# A nanobody against an FeS cluster biogenesis protein

The target, an FeS cluster biogenesis domain-containing protein from Phytohabitans (possibly one domain of it): MVTLTDNAIGLIRRLTARPGVPDQAGLRIATGSGAGALTVGVVSGPLDGDHIVDSSGARVFLDAAAVRALDDKSLDAALQDGTVTFTVTDRPA

The starting nanobody: QVQLVESGGGLVQAEGSLRLSCLVSGDVSINPAIGWYRQAPGKQREFVARIDVFGDITYADSVRGRFTISKDNSKKTLYLQMGSLQPEDTAVYYCRLRSNNVYWGQGTQVTVSS

Here is the predicted structure of the unmutated complex.
């Protein structure tokens, strides 16, 4: 299963805590049209069939392909150029 | 697809004021950063002001205290209120939206005469 860094946990919590964002909101990760390509965005809640990961209040929703693609990976995040960017790396042993 | 359309540019005397608008349309990510850049003749495009994804505002030093950025989410419109305009503010002003991709408008000309 995907592991979130402390940076990712903090930034996801901050994104979903903004005024007007529903309590069930989270970061949704789905595999896009290309192999290994990820689409990432904050959504108001999970879609039917999403796998849900909650790491210290950071909610992440994954479709089935994303669950497989991110297995044993690390999700990191940083604030860059006014927006939050996400990166995926192999999780060190 | 995201489209940005700027308006409100024009010719103004030094020390005058203008308000620029940027209308955002299309399929917009729920976490965009949005802001203004400008390009004077013969110069590189430079940052003016931005509202980040958390709502925090940043200004270039050259405009701080004179320009005010704001947005109206219900109208999908970004604004730049420009005051105490100087000839050095003469440029094409571009709206920029950053999400997964970067989007630019086609720009609006601001000319400040001395």
């Amino acid at each position: 299963m995907v592991t979130l860094t402390d940076n990712a946990i903090g930034l996801i919590r901050r994104l979903t805590a903004r005024p007007g964002v529903p309590d069930q909101a989270g970061l949704r990760i789905a595999t896009g049209s290309g192999a290994g390509a990820l689409t990432v965005g904050v959504v108001s809640g999970p879609l039917d069939g999403d796998h849900i990961v909650d790491s210290s209040g950071a909610r992440v929703f994954l479709d089935a392909a994303a669950v497989r693609a991110l297995d044993d990976k690390s999700l990191d995040a940083a604030l860059q150029d006014g927006t939050v960017t996400f990166t995926v790396t192999d999780r060190p042993a | 697809q995201v489209q940005l359309v700027e308006s409100g540019g024009g010719l103004v005397q030094a020390e005058g004021s203008l308000r620029l608008s940027c209308l955002v349309s299309g399929d917009v990510s729920i976490n965009p950063a949005i802001g203004w850049y400008r390009q004077a003749p013969g110069k590189q495009r430079e940052f003016v002001a931005r509202i980040d994804v958390f709502g925090d505002i940043t200004y270039a030093d050259s405009v701080r205290g004179r320009f005010t950025i704001s947005k109206d989410n219900s109208k999908k419109t970004l604004y730049l209120q420009m005051g105490s305009l100087q000839p050095e503010d003469t440029a094409v002003y571009y709206c920029r939206l950053r999400s997964n991709n970067v989007y630019w408008g086609q720009g609006t000309q601001v000319t400040v005469s001395s």

The site combines the target's helical Leu11, Arg14 and Leu15, its strand residues Val42, Leu79, Thr83, Val84 and Phe86, and its loop residues Arg18, Asp81 and Gly82. The nanobody meets it with three loops, CDR1, CDR2 and CDR3. Numbering is sequential along each chain, with no antibody scheme.

All structures and verdicts on binding here are computed, and no experiment supports them. Each round makes one or more swaps in the baseline, the best nanobody so far.

## The loops facing target Arg18 and Asp81

Round 1. Asn31 in CDR1 only grazes target Arg18. What does N31Y do?

Prediction: It comes out behind, with no reliable pose on the target. The tyrosine ring may be too bulky here.

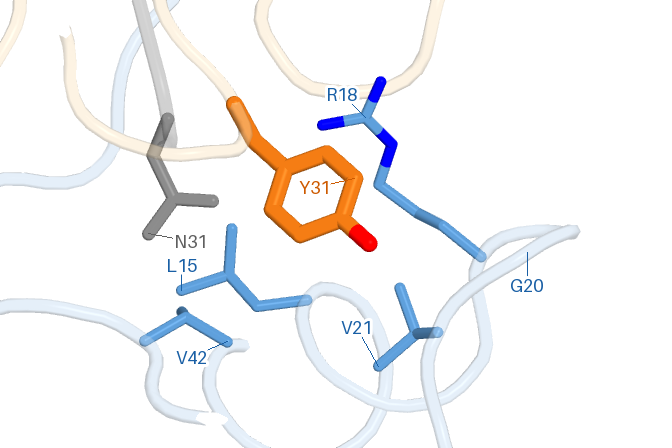
N31Y near target Leu15, Arg18 and Val21, with the old side chain gray, the new one orange and target residues blue. Here and below, any dashes link polar atoms that lie close in one sampled model; the discussion ignores those that don't recur across predictions.

Round 2. Ile30 in CDR1 brushes target Arg18, Val42 and Val43, while Arg50 in CDR2 lies against target Gly82 and forms a salt bridge with Asp81. How does I30V/R50H fare?

Prediction: The pair falls far behind and has no clear placement. Histidine, shorter and mostly neutral, probably loses the salt bridge, but either swap could be responsible.

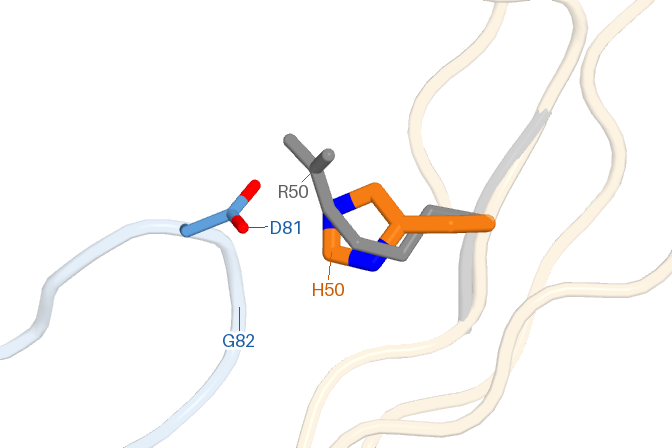
R50H laid onto the baseline pose, beside target Asp81 and Gly82.

Round 3. Asp52 in CDR2 rests on target Gly82, and Arg96 in CDR3 pairs with target Asp81. What follows from D52E/R96P?

Prediction: This variant lands behind, its position uncertain. Proline removes a positive charge and constrains the backbone, while the longer glutamate may crowd the target's loop.

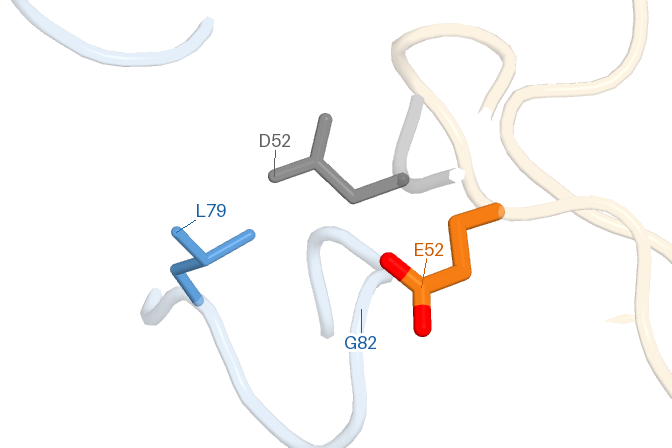
D52E beside target Leu79 and Gly82.

## CDR2 and the target's helix

Round 4. Binder Phe54 nestles among target Leu11, Arg14, Leu15, Arg18, Leu79 and Val84, while Asn100 in CDR3 skims target Val40. Where does F54V/N100P land?

Prediction: Behind the baseline, without a dependable pose. Valine probably fills less of this largely hydrophobic pocket, though proline could also distort CDR3.

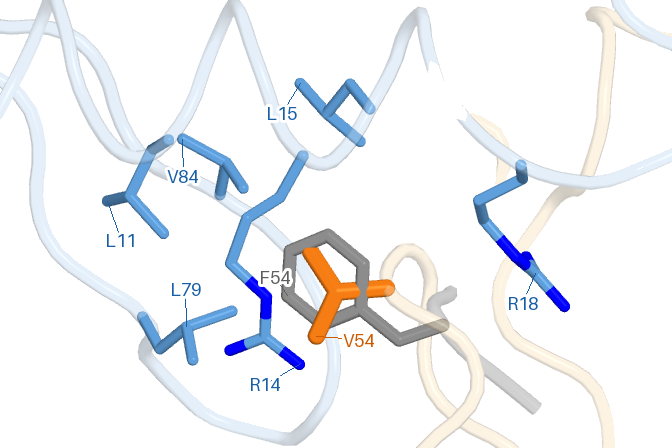
F54V among target Leu11, Leu15, Leu79 and Val84.

Round 5. N31T/F54M puts threonine beside target Arg18 and a flexible, nonpolar chain in the ring's pocket. What is the effect?

Prediction: The design comes out far behind, and its docking is unresolved. Methionine may lack the flat shape the pocket favors, but threonine's share is unknown.

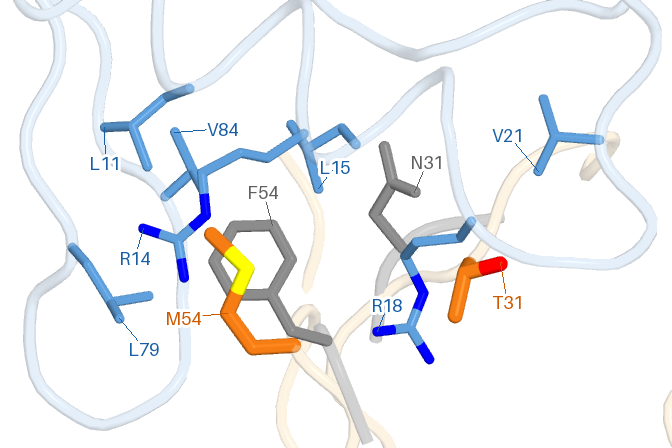
N31T/F54M with target Leu15, Arg18, Val21 and Val84.

Round 6. D52E/F54Y lengthens the acid touching target Gly82 and adds a hydroxyl to the ring in the pocket. How does that compare?

Prediction: It finishes far behind, with no convincing pose. Burying a hydroxyl could be costly, although D52E also appeared in an earlier losing pair.

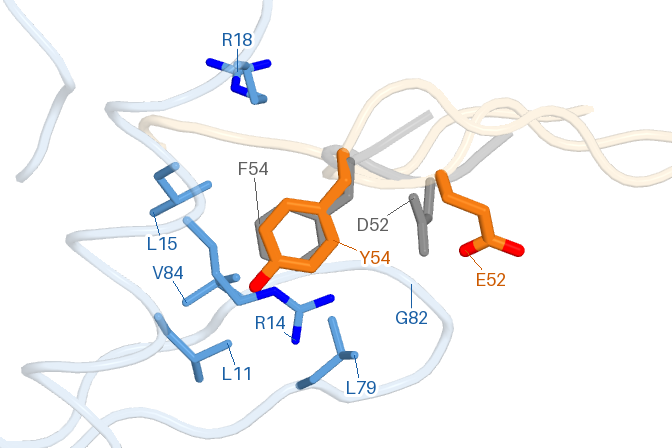
D52E/F54Y with target Leu11, Leu15, Gly82 and Val84.

Round 7. What happens with F54L alone, which trades the ring against target Leu11 and Leu15 for a branched hydrocarbon?

Prediction: Leucine leaves the design far behind and without a settled placement. This single swap suggests that the pocket needs size and shape as well as hydrophobicity.

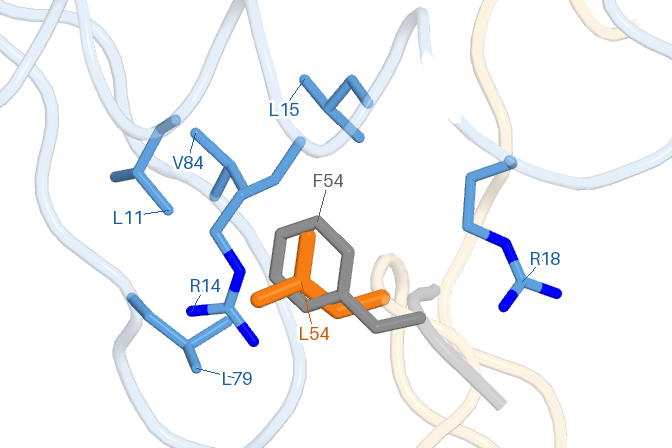
F54L among target Leu11, Leu15, Leu79 and Val84.

Round 8. Binder Phe54 also touches two positive target residues, Arg14 and Arg18. What comes of offering them an acid with F54D?

Prediction: The swap drops far behind, and no trustworthy pose emerges. Any charge attraction is probably outweighed by lost packing and the cost of shedding water among leucines.

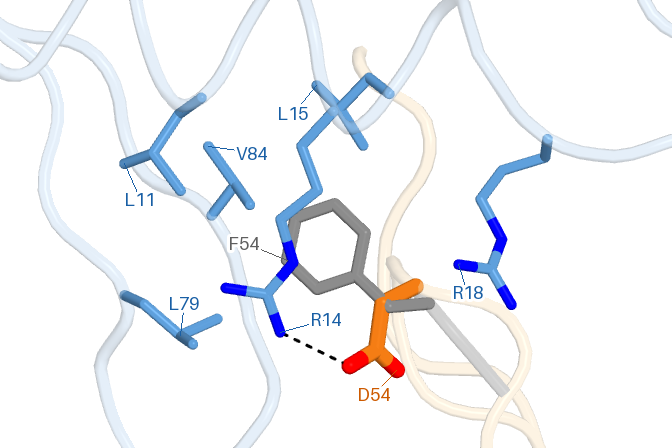
F54D near target Leu11, Arg14, Leu15 and Arg18.

## CDR1, CDR2 and the target's strands

Round 9. Binder Ile30 makes only glancing contact with target Arg18, Val42 and Val43. What does the much larger side chain of I30W do?

Prediction: It comes out ahead and becomes the baseline. Trp30 makes a backbone hydrogen bond to target Arg18 and spreads over Val21, Pro22, Val42, Val43 and Ser44. Either the bond or the broader packing could explain the gain.

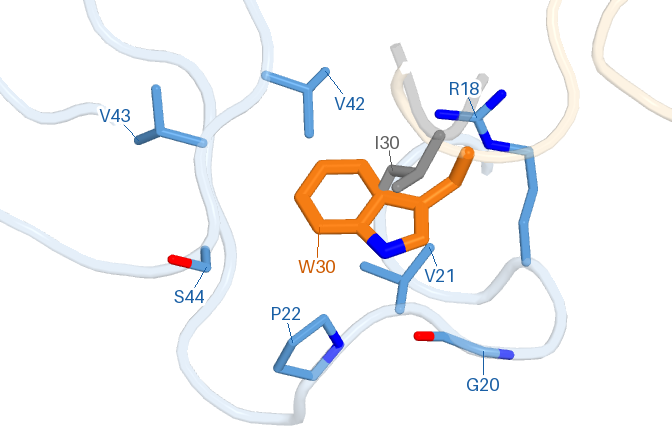
I30W, with the old binder laid onto the new pose, near target Arg18, Val21, Pro22 and Val42.

Round 10. Pro32 in CDR1 has no lasting target contact, and binder Asp52 sits against target Gly82. How does P32N/D52N turn out?

Prediction: The pair moves ahead, and both swaps are kept. Asn52 stays on target Gly82, while Asn32 grazes Gly82 and Thr83. Binder Asn31 now touches target Val84 and hydrogen-bonds to its backbone, and packing against target Asp81 passes from binder Arg50 to Arg98. Removing proline may let CDR1 settle, or removing a negative charge near Asp81 may help.

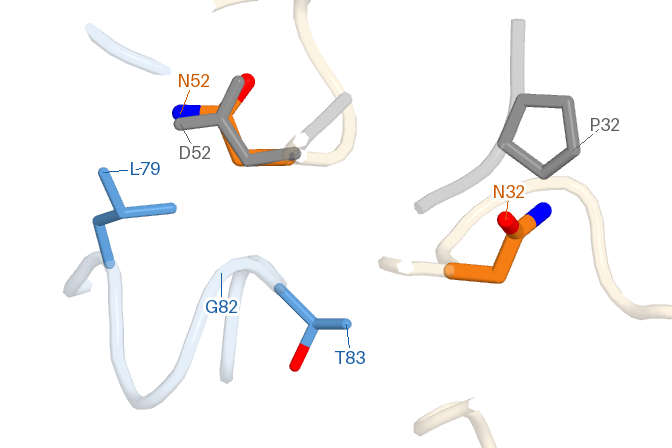
P32N/D52N beside target Leu79, Gly82 and Thr83.

Round 11. Val53 in CDR2 touches target Leu15 and Thr83 and shares a backbone-to-backbone hydrogen bond with Gly82. What difference does the extra carbon of V53L make?

Prediction: The design ends up far behind. Leu53 keeps that bond and the Thr83 contact, exchanges target Leu15 for Val84, and adds a backbone hydrogen bond to Arg18. These contacts do not explain so large a loss.

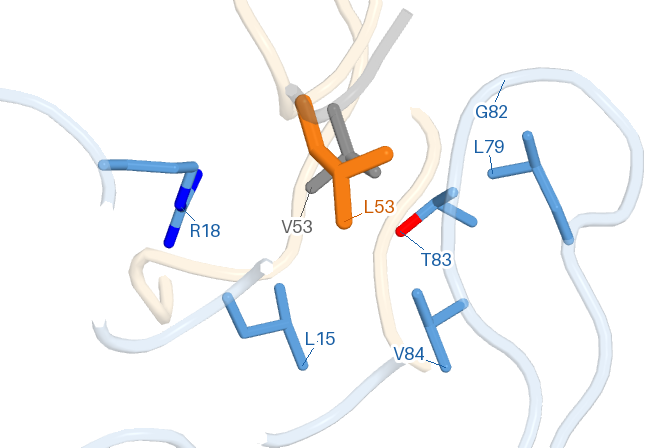
V53L among target Leu15, Arg18, Gly82, Thr83 and Val84.

## Around target Asp81, Arg14 and Arg18

Round 12. Binder Arg50 and Arg98 both form salt bridges with target Asp81, and Arg98, in CDR3, also hydrogen-bonds to target Thr83. Where does R50S/R98K leave the design?

Prediction: Ahead, so both swaps carry forward. Ser50 has no steady partner, while Lys98 touches Asp81 and retains the Thr83 bond. Both salt bridges disappear, but binder Arg96 still supplies one. Three arginines around one acid may have been excessive, though neither swap is tested alone.

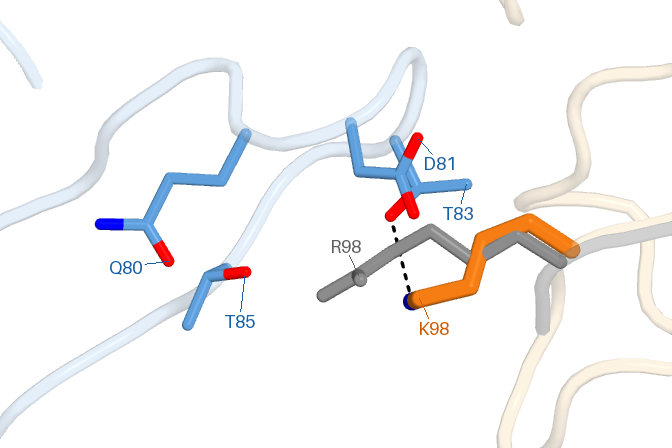
R98K near target Gln80, Asp81, Thr83 and Thr85.

Round 13. Binder Phe54 still occupies its pocket, and Asp56 in CDR2 forms a salt bridge with target Arg14. What about F54V/D56Q?

Prediction: This pair comes out far behind, with its pose in doubt. It plausibly sacrifices both the ring's packing and the neighboring charge pair.

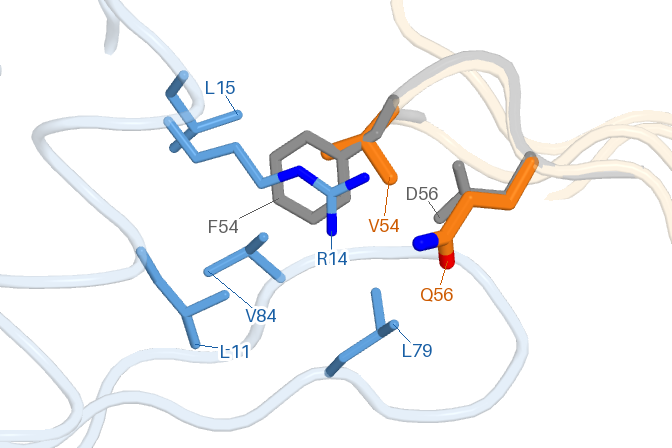
F54V/D56Q laid onto the baseline pose, near target Leu11, Arg14 and Leu15.

Round 14. Binder Trp30 now lies against target Leu15, Gly41 and Val42, retaining its backbone bond to Arg18. What does a small, polar replacement, W30S, bring?

Prediction: Serine pulls ahead and joins the baseline. It keeps the backbone bond and adds another hydrogen bond to target Arg18, while binder Phe54 regains contact with Arg18 and loses Leu79. Both successful swaps at position 30 bond to Arg18, suggesting that this matters more than bulk.

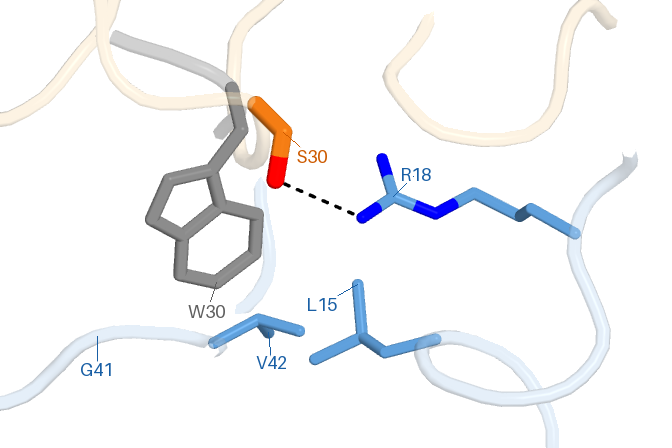
W30S beside target Leu15, Arg18, Gly41 and Val42.

## Around target Val84

Round 15. Binder Asn31 touches target Val84 and bonds to its backbone, whereas binder Asp56 now scarcely reaches target Arg14. How does N31V/D56W perform?

Prediction: It falls far behind and cannot be placed reliably. Valine's side chain cannot hydrogen-bond, and tryptophan may also crowd the helix.

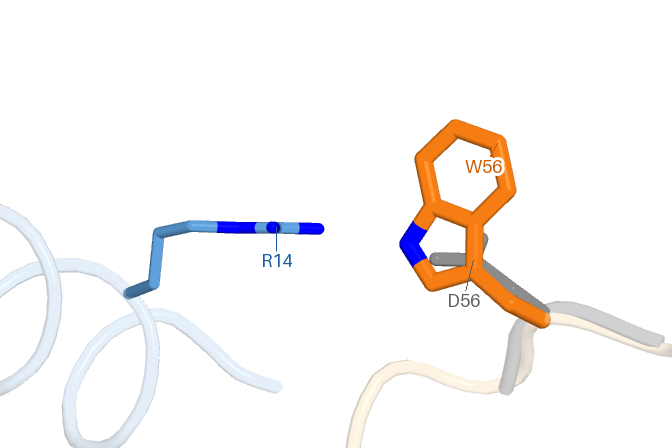
D56W laid onto the baseline pose, beside target Arg14.

Round 16. N31S/R96F shortens the partner of target Val84 and replaces the arginine paired with target Asp81. What results?

Prediction: The variant trails far behind, with no well-defined pose. Serine may not reach the target backbone, and phenylalanine cannot form a salt bridge. Either could account for the drop.

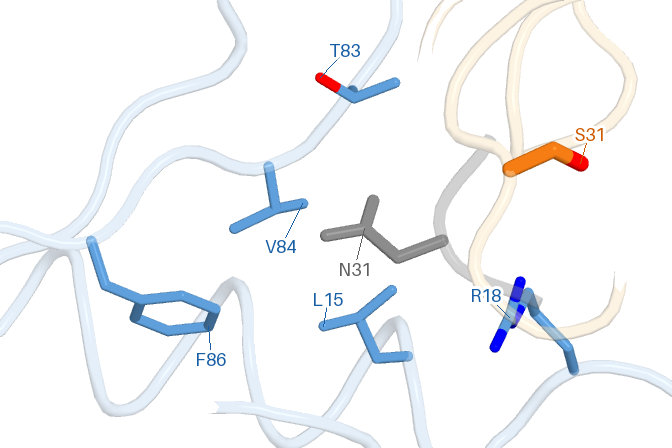
N31S laid onto the baseline pose, near target Thr83, Val84 and Phe86.

Round 17. Binder Phe54 now contacts target Leu11, Arg14, Leu15, Arg18 and Val84. How does F54L fare in this setting?

Prediction: It comes out behind. Leu54 reaches only target Arg14 and Leu15, binder Ser30 loses its extra bond to target Arg18, and binder Asn31 and Lys98 lose some packing. An underfilled pocket seems to loosen the surrounding interface.

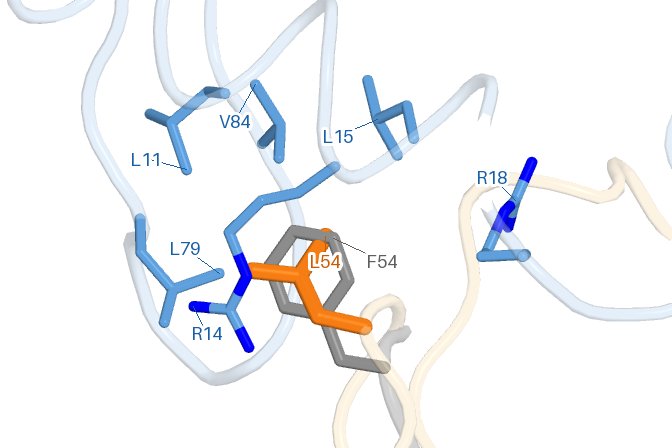
F54L among target Leu11, Arg14, Leu15, Arg18 and Val84.

## The whole interface

The best design, from round 14, carries I30S/P32N/R50S/D52N/R98K. It comes out far ahead of the start in the prediction, with a confidently modelled interface.

Its sequence: QVQLVESGGGLVQAEGSLRLSCLVSGDVSSNNAIGWYRQAPGKQREFVASINVFGDITYADSVRGRFTISKDNSKKTLYLQMGSLQPEDTAVYYCRLKSNNVYWGQGTQVTVSS

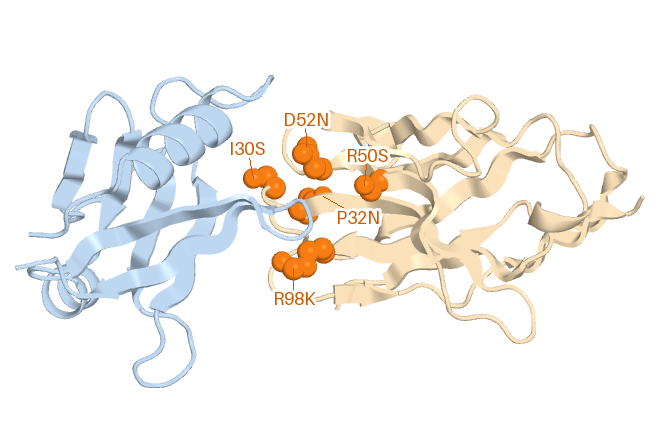
The final complex, target pale blue and binder pale orange, with side chains that differ from the start as orange spheres.

What does this target want? The predictions favor phenylalanine at binder position 54, in the pocket between the target's helix and Val84, and valine at 53, backbone-bonded to target Gly82. In CDR1 they favor small hydrogen-bonding residues: Ser30 for target Arg18 and Asn31 for the backbone of target Val84.

Around target Asp81, Gly82 and Thr83, they favor a salt bridge from binder Arg96, a neutral Asn52 and a hydrogen bond from Lys98, though this evidence comes from paired swaps. They disfavor smaller or charged residues at 54, leucine at 53, tyrosine at 31 and, less certainly, losing the positive charge at 96.